The target is a Eubacteriales protein containing a resolvase/invertase-type recombinase catalytic domain. Its binding site consists mainly of a helix and a neighboring strand.

Target sequence: MNKYNGTYMYEGLLFIKSMMSFNNVMKQAVEDQAYAFKVGIECNDVAVDDGVSTSVDREQMRNLIEKLETGKYAVLVVEDIYDITRNPEDLMAMMDRINNLVVTIFDLGTMSARYNNHAVEC

The binder is a nanobody, numbered sequentially along its chain.

Starting sequence: QVQLQESGGGLVQAGGSLRLSCTVSGRTSSTSVIGWFRQAAGKGREFVAAMQWSRGSTYHTDSVKGRFTISKDSAKNTMYLQMNSLKPEDTAVYYCAHVDVADVDSSDDEPDNWGQGTQVTVSS

A model of the two together, with the target as the first chain:
Amino acid sequence: MNKYNGTYMYEGLLFIKSMMSFNNVMKQAVEDQAYAFKVGIECNDVAVDDGVSTSVDREQMRNLIEKLETGKYAVLVVEDIYDITRNPEDLMAMMDRINNLVVTIFDLGTMSARYNNHAVEC
Amino acid sequence: QVQLQESGGGLVQAGGSLRLSCTVSGRTSSTSVIGWFRQAAGKGREFVAAMQWSRGSTYHTDSVKGRFTISKDSAKNTMYLQMNSLKPEDTAVYYCAHVDVADVDSSDDEPDNWGQGTQVTVSS
């Protein structure tokens, strides 16, 4: 949790899945960071997935989970929740895994938290 | 405009480490992004890592599987690329490049402001 102008900010990891050019991906990252900032999330790190693989088990997703496991981030910010995977069963399982790391998923496309946490069920 | 000068390249044995420097001079903005790219012989330029210059936010891909780390020394206006566990396939000319993302439009796909490059050669 970061303090900024006397206000606490959540530490976020911004995930961008894109096949766009370098310049356009960097422009999108700056814009997404600004949107997240407006809702109290500071994304000091950005993970970019070039979109070559669609597998939920892809190296980029494994590396993302490894970063979340460090405990550094309270929020995973995505442009669209389906950037994780478009398969509904795999998406629900991955969301559960992320939530079990005590990480909230914030979806910029809906400007809302997306929630699927097995710990809450108990 | 922004001037970029790379240094720190050289010959290193596989498994070794090397730190590249990119000295940044001239006028940057709050939306400036500076990145590392590399180009192996006969191949296109490949993105390695980047950072938002004023804020310090880092951007990365998994092409180097966490072996490379980008950082900045603001007092020296210098960006670094720490390269660890080097492999022969890391052999390339390494460039730093600048783009102000506020100036990006649909016709500009890559940075148009590049350093001269520094050669990294990894031997077995």

Nothing here has been assayed: all structures and effects on binding are computed.

Initially, the binder's F37, F47, A50 and P111 surround target F22. CDR3 hydrogen-bonds to target N23, and the CDR2 backbone pairs with the strand around target V46. Mutations always refer to the binder, and each variant is compared with the template, the best design so far.

We begin with D109Y and P111S in CDR3. Binder D109 contacts target S21 and N23, while P111 rests on target F22. With these mutations, predicted binding weakens sharply. No reliable pose emerges, so there are no new contacts to read. Losing proline's rigidity may unsettle the loop, but either mutation could be responsible.

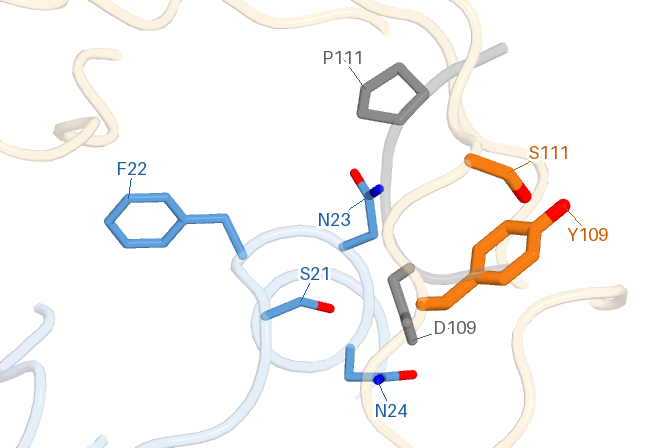
D109Y and P111S near target S21, F22, N23 and N24, with old side chains gray, new ones orange and target residues blue. In every panel, a dashed line is a polar contact in that particular model; the discussion ignores those that don't recur across predictions.

Here Q52I and T58K are examined. Binder Q52 only grazes target V30 and Q33; T58 pairs with the backbone of target N44 and V46 and hydrogen-bonds to D45. Modeled binding is enhanced, and this variant becomes the template. I52 settles against target A29 and V30, a nonpolar patch that plausibly suits isoleucine better than glutamine. K58 keeps the pairing without the D45 bond, and binder R55 now reaches target Q33 and F37.

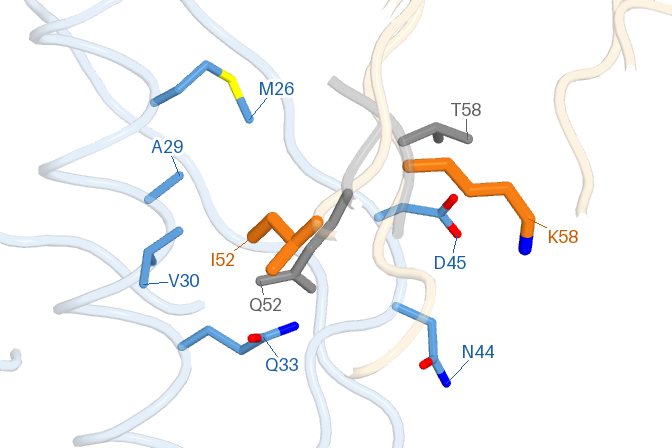
Q52I and T58K near target A29, V30, N44 and D45.

Next come I52V, at that same patch, and D105S, at a residue that brushes target N24. Note that the pair is expected to weaken the complex. V52 retains target V30 but loses A29, while S105 remains marginal. Valine is probably a carbon too short.

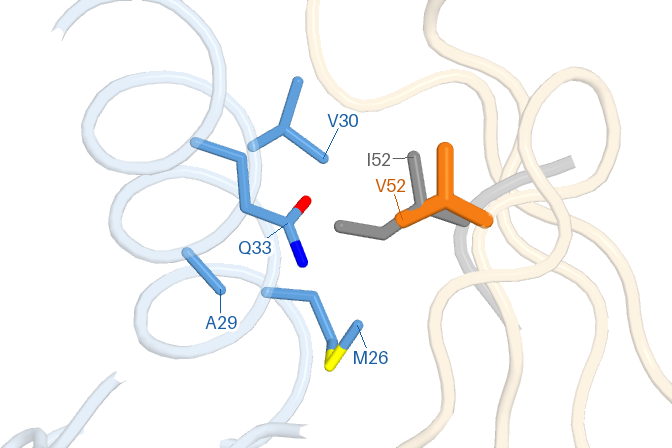
I52V near target M26, A29, V30 and Q33.

Consider T31Y and D108G. Binder T31 touches target V30, and the backbone of D108 hydrogen-bonds to target N23. Modeling suggests that the binder gains affinity, and both mutations enter the template. Y31 spreads across target K27, V30 and E31, hydrogen-bonding to E31, while G108 keeps the N23 bond. The ring's broader coverage may help, as may glycine's flexibility.

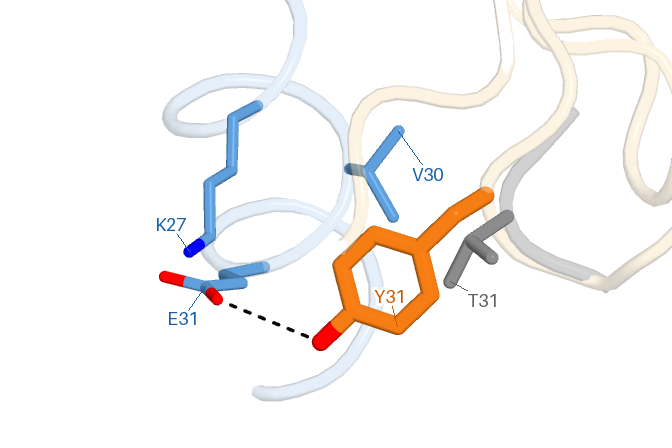
T31Y near target K27, V30 and E31.

The following variant carries S57F and E110D. Binder S57 hydrogen-bonds to the backbone of target C43, and the backbone of E110 to target N23. Relative to the template, this is predicted to be a far poorer binder. D110 keeps its bond. F57 loses the hydroxyl's bond but touches target L14, M26, A29, Q33 and the strand. More contact need not mean a better fit: the ring may wedge between helix and strand.

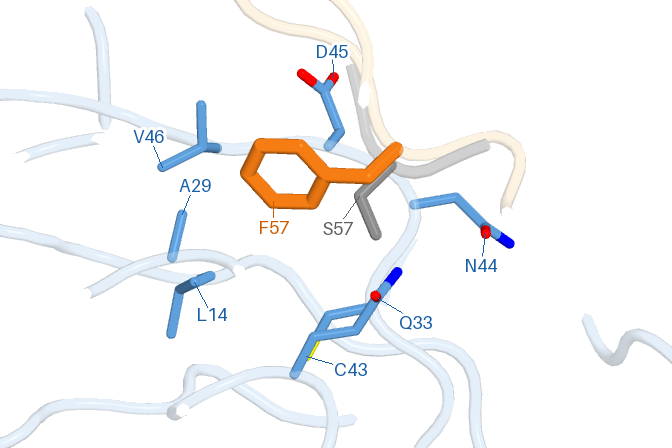
S57F among target L14, A29, Q33, C43 and V46.

Now take S30K and S57R, replacing a serine that skims target V30 and the one bonded to target C43. With these mutations, computed binding weakens greatly. Neither new side chain finds lasting contact, and binder Y31 loses target E31. Arginine, too, may be overly bulky for position 57.

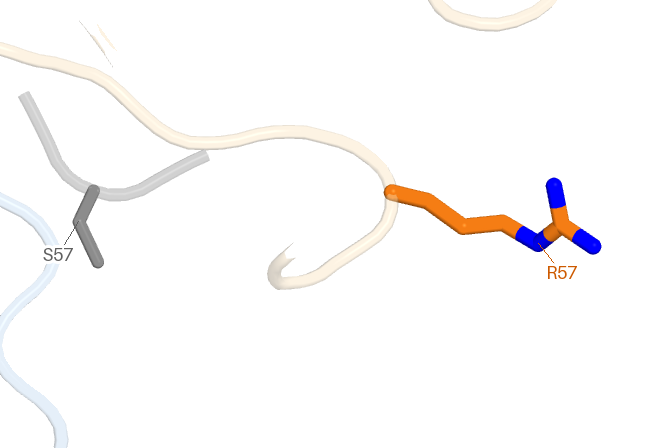
S57R, with the old binder laid onto the new pose and no target residue close enough to draw.

Here S57G and D109N are examined. Binder S57 bonds to target C43; D109 touches target S21 and pairs with the N23 backbone. Predicted binding is essentially unaffected, and the template stays. G57 makes only glancing contact, while N109 keeps target S21 and shifts its backbone bond to F22. Bulk at 57 therefore seems more costly than losing the hydroxyl, and the charge at 109 appears dispensable.

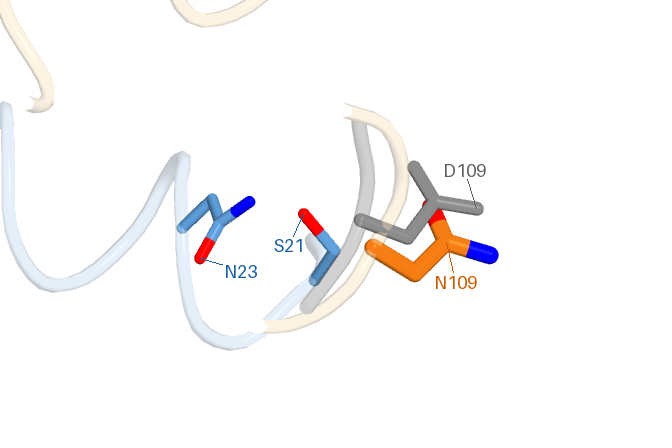
D109N near target S21 and N23.

Turn to S30R and Y31L. Binder S30 lies at the fringe of target V30, while Y31 covers target K27, V30 and E31. The pair is expected to weaken the complex substantially. R30 has no stable partner, and L31 scarcely reaches V30. Leucine probably cannot replace tyrosine's broad face, although a basic residue at 30 has now accompanied a large loss twice.

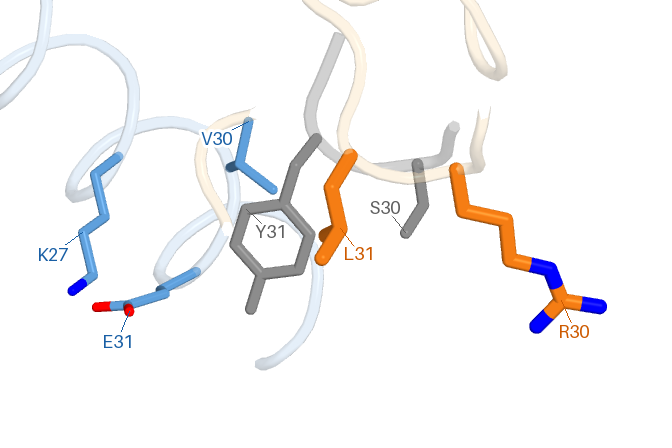
Y31L and S30R near target K27, V30 and E31.

Next are K58R and E110Y, at residues whose backbones bond to the target strand and target N23, respectively. Modeling suggests that the binder retains its affinity, and neither mutation is adopted. Both keep their backbone bonds. R58 forms a salt bridge with target D45 but approaches the positive K72, which may cancel the benefit. Y110 adds contact with target F22 to no evident advantage.

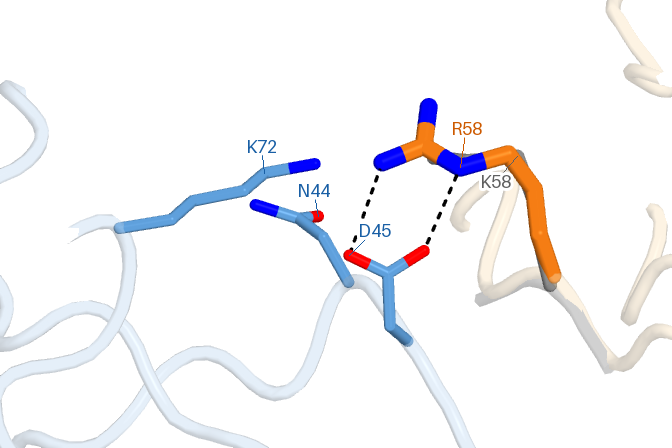
K58R near target N44, D45 and K72.

Consider A50M and R55N. Binder A50 sits against target F22, and R55 lies along target Q33 and F37. Relative to the template, they make a much poorer binder in the model. M50 contacts target M26 instead of F22; N55 hydrogen-bonds to Q33 but loses target F37. Methionine may crowd the F22 pocket, and asparagine may be too short to cover the helix.

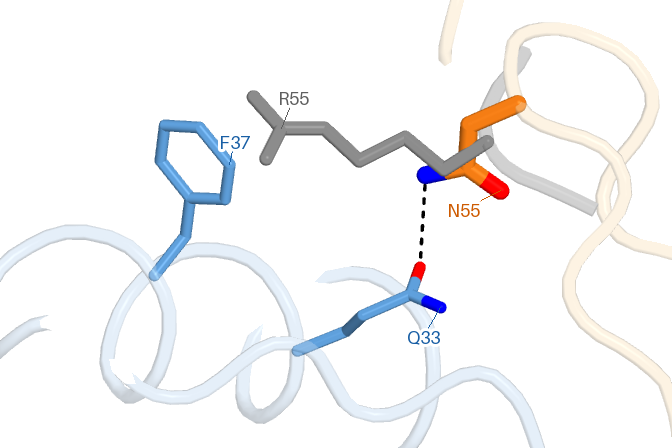
R55N near target Q33 and F37.

K58T and G108D restore two starting residues, at positions whose backbones bond to the target strand and target N23. With these reversions, predicted binding weakens markedly. The backbone bonds survive and T58 regains target D45, yet binder Y31 loses target E31. At least one of K58 and G108 apparently matters, though their own contacts do not explain why.

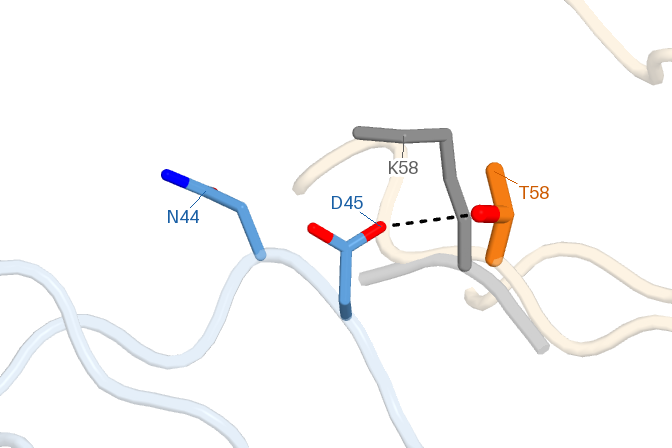
K58T near target N44 and D45.

Here I52V and Y59V are examined. Binder I52 touches target A29 and V30, while Y59 spans target M26 and V48. Modeled binding is diminished. V52 again loses A29, and V59 keeps M26 but trades V48 for V46. Since I52V has already accompanied a similar decline, Y59V cannot be assigned a cost of its own.

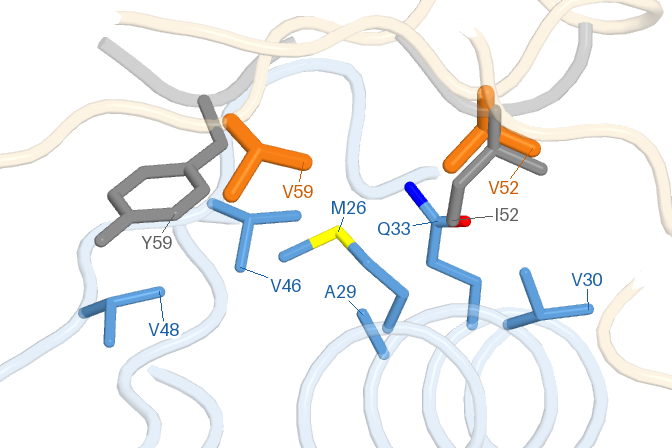
I52V and Y59V near target M26, A29, V30, V46 and V48.

Now take R55Y and S57T. Binder R55 contacts target Q33 and F37, and S57 bonds to target C43. The pair is expected to strengthen the complex and joins the template. Y55 covers target Q33, A34 and F37. T57 keeps the C43 bond, adds one to Q33, and nestles against C43 and D45. Aromatic packing and a modest added methyl could both contribute. Binder Y31 loses its hydrogen bond to target E31, which thus seems inessential.

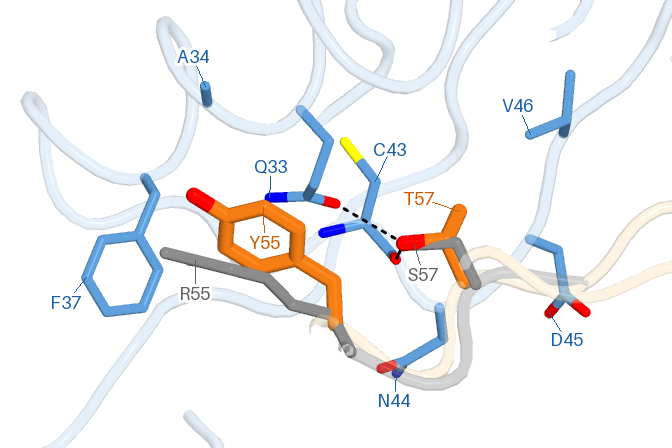
R55Y and S57T near target Q33, A34, F37, C43 and D45.

Next come T57F and D103Y. Binder T57 bonds to target Q33 and C43, whereas D103 has no persistent contact. Modeling suggests that the binder loses much of its affinity. Y103 finds no partner either. F57 reaches target L14, M26 and A29 but forfeits threonine's bonds, and binder K58 loses its pairing with target V46. Again, bulk seems to disturb the fit along the strand.

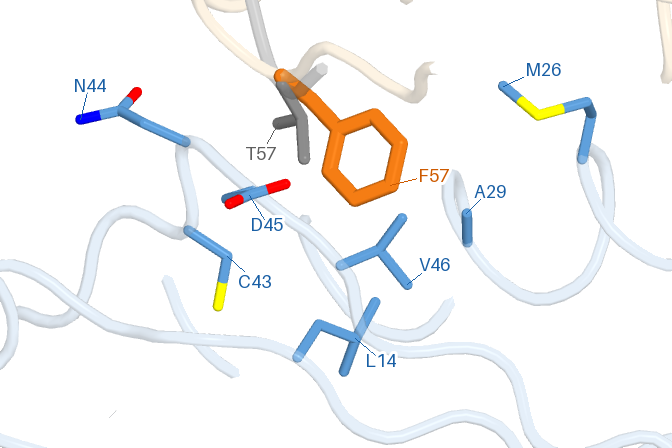
T57F among target L14, M26, A29, C43 and V46.

Consider I52N and Y59V. Binder I52 rests on target A29 and V30, and Y59 on target M26, V46 and V48. Relative to the template, they are predicted to make a far poorer binder. N52 loses A29, V59 loses V48, and binder Y55 slips off target F37. A polar amide likely suits the nonpolar patch even less than valine, though the template also differs from the one used for I52V with Y59V.

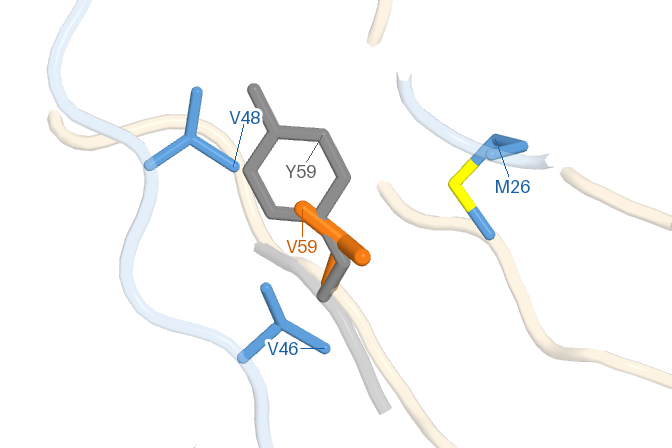
Y59V near target M26, V46 and V48.

The best design overall carries T31Y, Q52I, R55Y, S57T, T58K and D108G. It is predicted to bind far better than the starting nanobody, with a confidently modeled interface.

Final sequence: QVQLQESGGGLVQAGGSLRLSCTVSGRTSSYSVIGWFRQAAGKGREFVAAMIWSYGTKYHTDSVKGRFTISKDSAKNTMYLQMNSLKPEDTAVYYCAHVDVADVDSSGDEPDNWGQGTQVTVSS

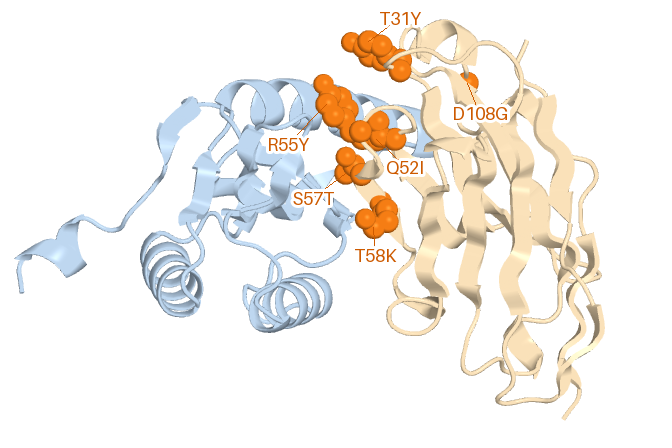
The whole final complex, with the target pale blue, the binder pale orange and side chains that differ from the start as orange spheres.

What does this target want? Mutations came in pairs, so single-position preferences are inferences. Along the target helix, the predictions favor broad packing: tyrosine at binder position 31 over V30 and E31, isoleucine at 52 on A29 and V30, and tyrosine at 55 over Q33, A34 and F37. Beside the target strand, they favor a small residue at 57, preferably threonine, lysine or arginine at 58 with backbone pairing intact, and tyrosine at 59.

They also favor keeping the binder's F37, F47, A50 and P111 around target F22, and the CDR3 backbone against target N23, with glycine at 108. The changes to avoid, on these predictions, are bulk at binder positions 50 or 57, shorter or polar residues at 52, smaller ones at 31 or 55, a basic residue at 30, and replacing D109 and P111 together.